User: The target is a bacterial cyclic nucleotide-binding domain-containing protein.

Target sequence: MDVSRLREIYLFKNLSERVLGEVAALAYTEEFNRGEKIVSEGEAGDKFYLILSGEVRISKTIVGIGEEALAILKPGNYFGEMALLDDESTRSADATADKRCTLSVITRRDLEQLLSQNKDLAYELLWSFVRTLSSRLRETNAKMTFLAAAGKFDR

Starting minibinder: MSFLIRLAKRNVKKGDHDLAEAAIALAFALYSDEDSEYYSEEQKKKGLAELKEVYKEFKESKKKSQ

The predicted pose of the binder on its target:
């Protein structure tokens, strides 16, 4: 897996080269024919996808309009990264192969095993994700993302 | 129960408070993101309630170890 492509995704941008290499080593390949649905809106998912070849159409079904295309993702793009973080999340849109696709895949199960087997790596990885997510959560970042304060947020 | 909350609980039981704290912090960040489209408001509320209980266990466990 090309490590530099993984650094472009939101959750991996702050990982050290060593940790990113360990994450990249979990990746395997899946292929989809044109028209095959890769993920469905509203379904639970456990796979993160990086597009190696082909094109993926991201779409939602809107009441009264039908299917609306949101994006066409090309090689080097990715989707489904929330599956790495939480099995309680659901897919926010459909992903359909617009051409025959070859995708690189990382599963939450494989990531969970990596975190269980190497505590120092797990510590770095999880805090890197906290740091990355907190840079997105503007007004509350410093108070809410580095330490939980149960009393402050229990009300 | 989500992956991060299960990870946090397991590490509280093992006494690995550093890893438990990291998992708690990440779960808190995810469930506190008011702009997230990945969770319904009910899922966020449930997640924070579960996380509150894990955080309570974490503090008790940490107090016993030091």
């Amino acid at each position: 897996m090309d490590v530099s492509r993984l650094r472009e995704i939101y959750l991996f941008k702050n990982l050290s080269e060593r940790v990113l290499g360990e994450v990249a080593a979990l990746a395997y390949t899946e292929e989809f024919n044109r028209g095959e649905k890769i993920v469905s809106e509203g379904e639970a998912g456990d796979k993160f996808y990086l597009i190696l070849s082909g094109e993926v159409r991201i779409s939602k079904t809107i009441v009264g309009i039908g299917e609306e295309a949101l994006a066409i993702l090309k090689p080097g793009n990715y989707f489904g990264e929330m599956a790495l973080l939480d099995d309680e999340s659901t897919r926010s849109a459909d992903a359909t192969a617009d051409k025959r696709c070859t995708l690189s895949v990382i599963t939450r199960r494989d990531l969970e095993q990596l975190l269980s087997q190497n505590k120092d790596l797990a510590y770095e990885l999880l805090w890197s994700f906290v740091r990355t997510l907190s840079s997105r959560l503007r007004e509350t970042n410093a108070k809410m993302t580095f330490l939980a304060a149960a009393g402050k947020f229990d009300r | 129960m989500s992956f991060l909350i299960r990870l946090a609980k397991r590490n509280v039981k093992k006494g690995d408070h550093d890893l438990a704290e990291a998992a708690i912090a990440l779960a808190f960040a995810l469930y506190s993101d008011e702009d997230s489209e990945y969770y319904s408001e009910e899922q966020k509320k449930k997640g924070l309630a579960e996380l509150k209980e894990v955080y309570k266990e974490f503090k008790e466990s940490k107090k016993k170890s030091q």

Reply: Every structure described here, and every gain, loss or lack of change in binding, is computed rather than measured.

User: What do the binder mutations Ala22→Glu and Tyr39→Lys do?

Reply: Ala22, in helix 2, rests on target Leu126 and Trp127. Loop residue Tyr39 lies against target Met82, Asp86, Glu88 and Ser89, hydrogen-bonding to Asp86. The pair is predicted to impair binding, and no reliable pose emerges. Either a charge against hydrophobic residues or the lost ring could be responsible.

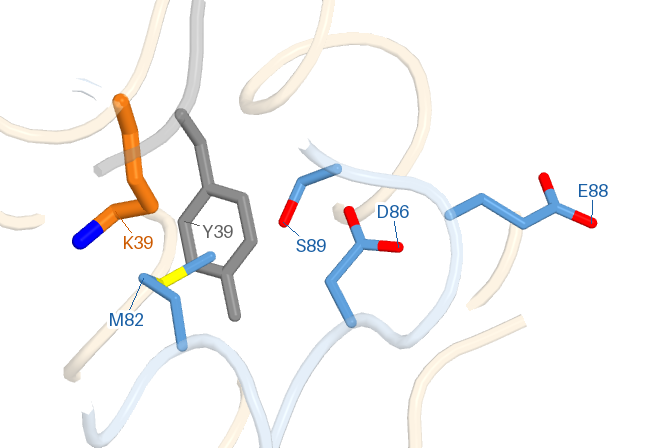
Tyr39→Lys near Met82, Asp86, Glu88 and Ser89, with the old side chain gray, the new one orange and target residues blue. Only one of the repeated predictions is pictured each time, with dashes for its possible hydrogen bonds; the discussion ignores those that don't recur across predictions.

User: And Ala22→Met alone?

Reply: This replaces the same methyl group facing target Leu126 and Trp127. The variant comes out behind in the prediction, with its placement uncertain. Methionine is uncharged, which suggests a size problem.

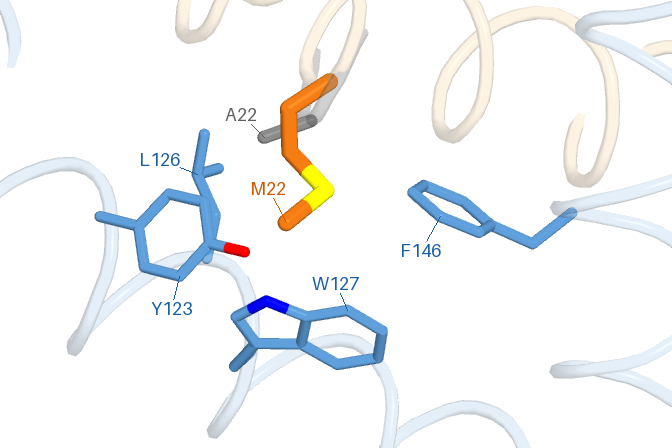
Ala22→Met beside target Tyr123, Leu126, Trp127 and Phe146.

User: What about Leu30→Phe?

Reply: Leu30, in helix 2, contacts target Met82, Leu85 and Leu133. Predicted binding is about the same. The ring trades Met82 for Glu81 and Leu84, while the binder shifts and its N-terminus loses contacts with target Asp87 and Glu88. Gains and losses may cancel.

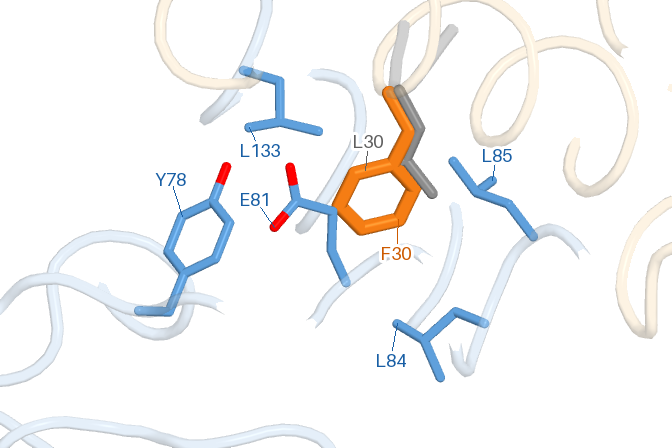
Leu30→Phe near target Glu81, Leu84, Leu85 and Leu133, with the old binder overlaid on the new pose.

User: How do Phe3→Met, Asp18→Glu and Tyr38→Asn fare together?

Reply: Phe3, in helix 1, touches target Arg108, Glu112 and Leu115, and its backbone hydrogen-bonds to Asp87. Binder Asp18 meets target Tyr123, and binder Tyr38 meets Met82. The prediction shows little change. In a shifted pose, Met3 reaches target Leu84 and Leu111, Glu18 stays on Tyr123, and Asn38 hydrogen-bonds to Glu81. Binder Arg6 ends up near target Arg108, a repulsion that might offset any gain.

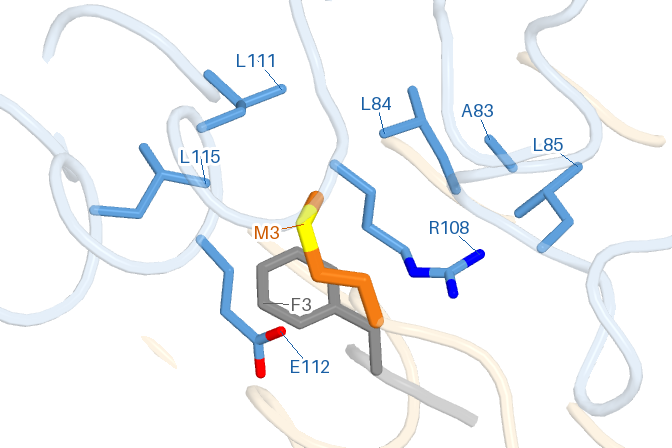
Phe3→Met among target Leu84, Arg108, Leu111, Glu112 and Leu115.

User: What does Ile24→Val do?

Reply: Ile24, in helix 2, has no lasting contact with the target. The variant is level with the parent, the best design so far, in the prediction. The pose moves, but Val24 also stays off the target, so the missing methyl probably matters little.

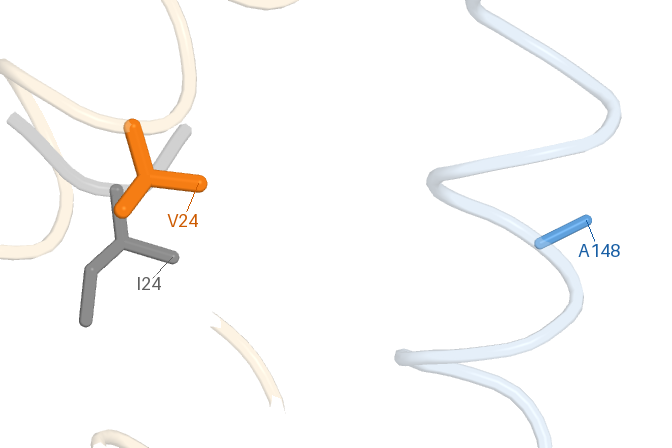
Ile24→Val with target Ala148.

User: And Phe3→His with Leu26→Phe?

Reply: Phe3 lies on target Arg108, Glu112 and Leu115, and Leu26, in helix 2, on Phe129 and Val130. Predicted binding holds steady. His3 hydrogen-bonds to target Glu112 but leaves the others, while Phe26 spreads across Leu84, Leu126, Phe129 and Leu133. One mutation could be masking the other.

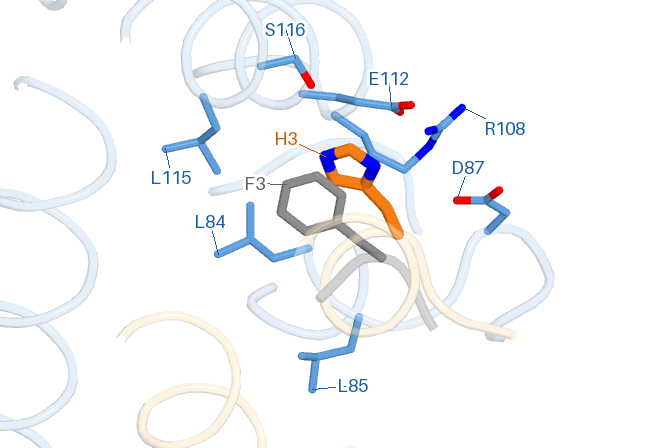
Phe3→His near target Asp87, Arg108, Glu112 and Leu115.

User: What happens with Phe28→Met?

Reply: Phe28, in helix 2, sits against target Met144 and Phe153. The variant comes out neither ahead nor behind in the prediction. Met28 keeps target Phe153 and finds Phe146 and Ala149, so a flexible hydrophobic chain apparently substitutes for the ring.

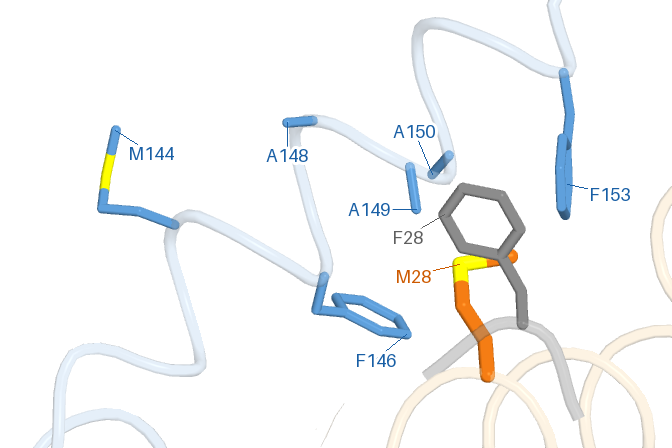
Phe28→Met near target Met144, Phe146, Ala149 and Phe153.

User: How about Ala22→Lys and Ile24→Leu?

Reply: Ala22 faces target Leu126 and Trp127, while Ile24 is off the interface. Together the mutations are predicted to impair binding, leaving no dependable pose. Lysine is the likelier cause, given methionine's result there, but it is not tested alone.

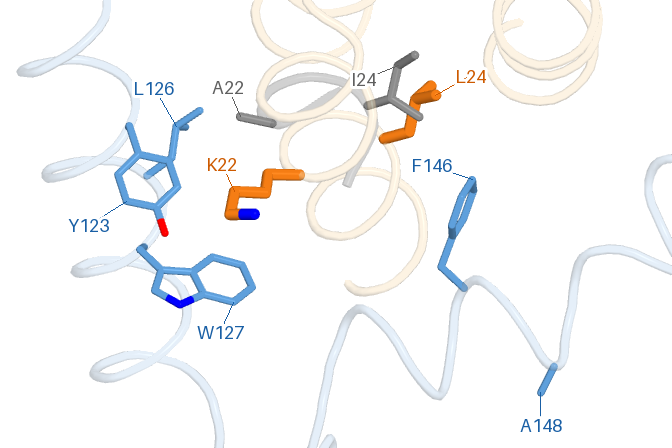
Ala22→Lys and Ile24→Leu with target Tyr123, Leu126, Trp127, Phe146 and Ala148.

User: What about Leu19→Val and Tyr38→Ser?

Reply: Leu19, early in helix 2, touches target Ala122, Tyr123 and Leu126, and loop residue Tyr38 touches Met82. This variant comes out ahead in the prediction and becomes the parent. Val19 contacts target Lys119 and Ala122, and Ser38 stays on Met82. Smaller side chains may ease the fit, though neither can be credited separately.

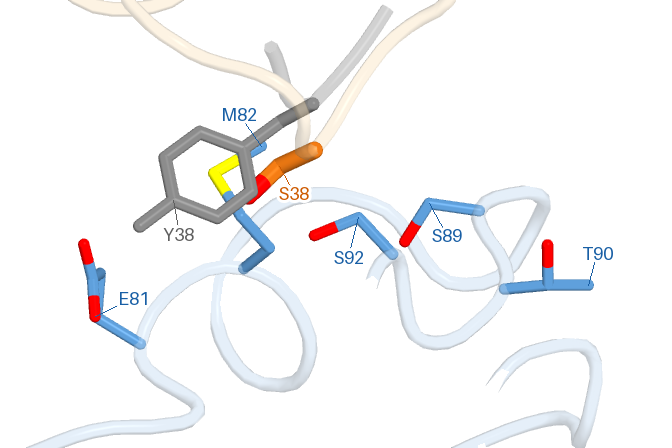
Tyr38→Ser near target Glu81, Met82, Ser89, Thr90 and Ser92.

User: And Phe3→Met on this parent?

Reply: Phe3 now contacts target Glu112 and Leu115. The mutation is predicted to improve binding and is carried forward. Met3 meets target Leu84, Arg108 and Glu112 as the pose shifts, bringing binder Leu7 onto target Leu115, although binder Tyr39 loses Asp86. Flexibility may help helix 1 settle. The earlier neutral variant with Met3 had other mutations and a different parent.

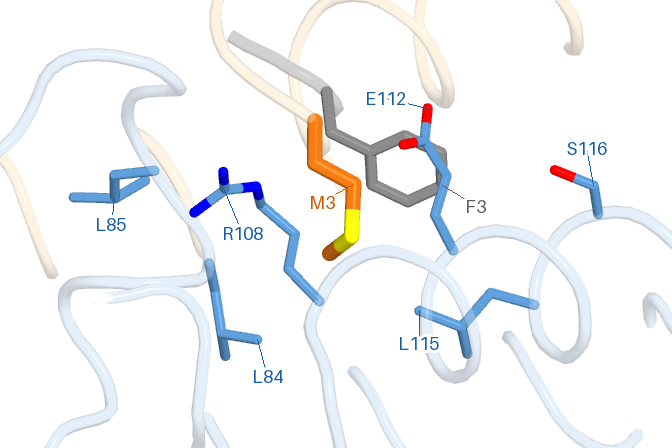
Phe3→Met among target Leu84, Arg108, Glu112 and Leu115.

User: What does Val19→Glu do?

Reply: Val19 rests on target Lys119 and Ala122. The variant falls far behind in the prediction, with no trustworthy pose. Despite the nearby lysine, the likely problem is burying a carboxylate where leucine and valine both fit.

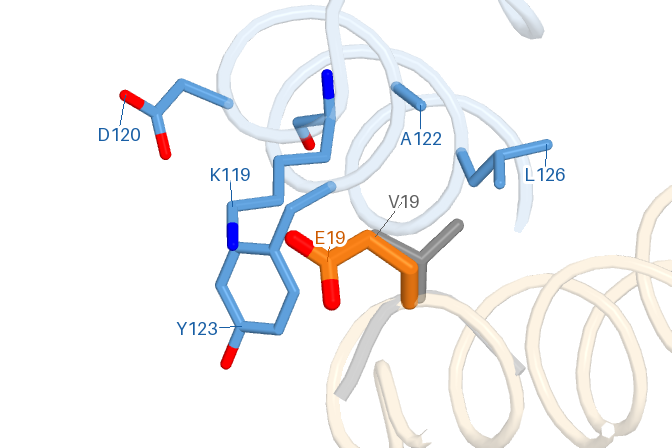
Val19→Glu overlaid on the parent's pose, near target Lys119, Asp120, Ala122, Tyr123 and Leu126.

User: How do Leu7→Met, Asn11→Trp and Ala29→Ile fare?

Reply: In helix 1, Leu7 touches target Leu115 and Asn11 makes no persistent contact. In helix 2, Ala29 touches target Leu133. The combination is predicted to improve binding and becomes the parent. Met7 spans target Glu112, Leu115 and Ser116; Trp11 covers Leu115, Ala122 and Leu126; and Ile29 reaches Val130, Leu133, Ser134 and Leu137. Burying more hydrophobic surface probably helps, though each mutation's share is unknown.

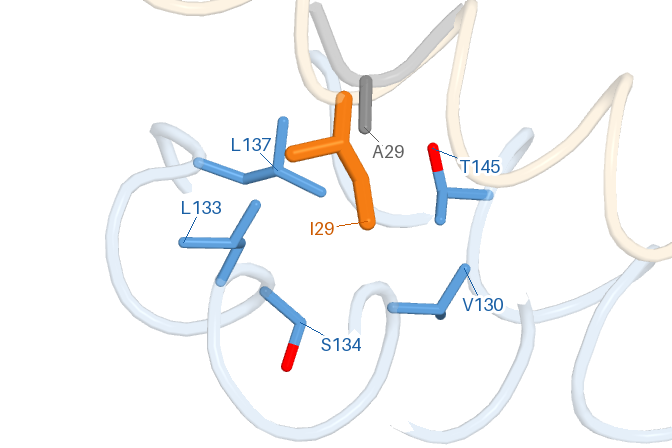
Ala29→Ile against target Val130, Leu133, Ser134 and Leu137.

User: And Ser36→Asn?

Reply: Ser36, in the loop after helix 2, has no stable target contact. The variant comes out ahead in the prediction and is kept. Asn36 only grazes target Met82, but binder Ser38 gains hydrogen bonds to target Thr90, and the Met3 backbone bonds to Asp87. The benefit may be indirect, through the loop's shape.

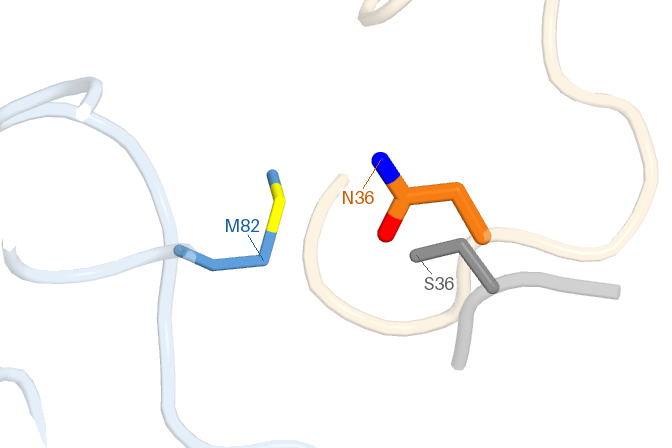
Ser36→Asn beside target Met82.

User: What about Ala22→Pro with Glu34→Pro?

Reply: Ala22 still sits on target Leu126 and Trp127, while loop residue Glu34 is clear of the target. Predicted binding is essentially unchanged, so the parent stays. Pro22 keeps those contacts and Pro34 adds none. Proline often disrupts helices, but here it seems compact enough to fit.

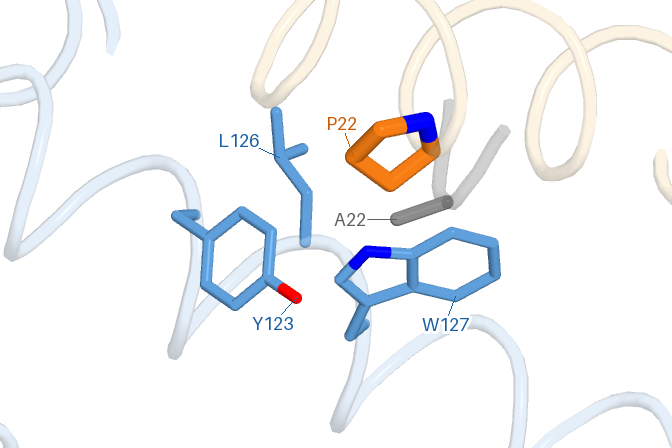
Ala22→Pro beside target Tyr123, Leu126 and Trp127.

User: And Ala22→Met on the current parent?

Reply: The alanine's partners remain target Leu126 and Trp127. This mutation is predicted to impair binding. Met22 adds target Tyr123, but binder Ala25 loses Trp127, suggesting that the longer chain props helix 2 away from the surface.

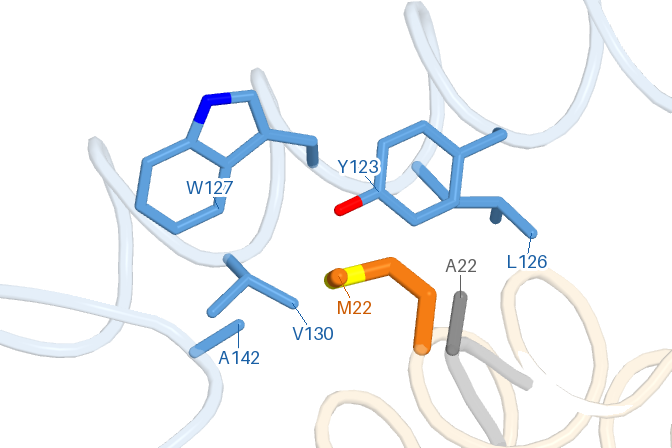
Ala22→Met near target Tyr123, Leu126, Trp127 and Val130.

User: What does Tyr31→Leu do?

Reply: Tyr31, late in helix 2, only brushes target Asp86 and Glu88. The variant comes out behind in the prediction. Leu31 makes no lasting target contact, and the N-terminus rearranges, with Met3 losing target Leu85 and Asp87. Tyrosine may suit this acidic loop better, but such light contacts do not fully explain the loss.

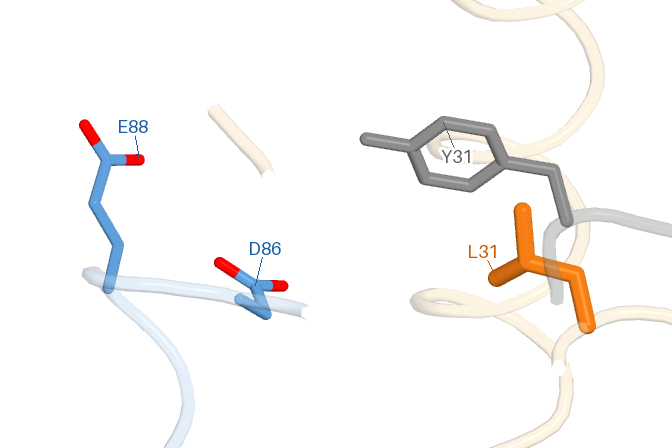
Tyr31→Leu near target Asp86 and Glu88.

User: Which design is best overall?

Reply: It carries Phe3→Met, Leu7→Met, Asn11→Trp, Leu19→Val, Ala29→Ile, Ser36→Asn and Tyr38→Ser. It comes out far ahead of the start in the prediction, with a confidently modelled interface.

Final sequence: MSMLIRMAKRWVKKGDHDVAEAAIALAFILYSDEDNESYSEEQKKKGLAELKEVYKEFKESKKKSQ

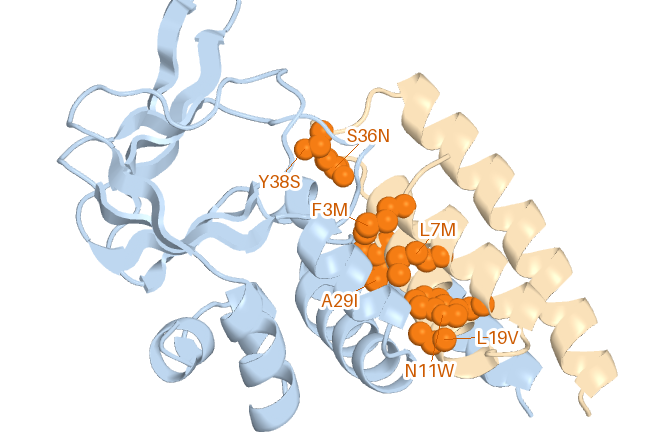
The final complex, with the target pale blue, the binder pale orange and the mutated side chains as orange spheres.

User: What does this target want from a binder?

Reply: The predictions favor hydrophobic coverage of the target's helical surface from Leu115 to Leu137. Binder Met7, Trp11 and Ile29, gained together, supply it alongside Val19, Leu26 and Leu30. Methionine is favored at binder position 3, near target Leu85, Arg108 and Glu112, while position 22, against Leu126 and Trp127, needs something compact.

Around that core, the model pairs binder Arg6 with target Asp87 and Glu112, binder Asp16 with Lys119, and binder Glu37 with Lys60. In the binder's loop, the predictions favor Asn36, with a small Ser38 bonding to target Thr90 and Tyr39 bonding to Asp86. Binder positions 24, 28 and 30 tolerate the hydrophobic swaps tested singly. The changes to avoid, on these predictions, are long side chains at 22, glutamate at 19 and leucine in place of Tyr31.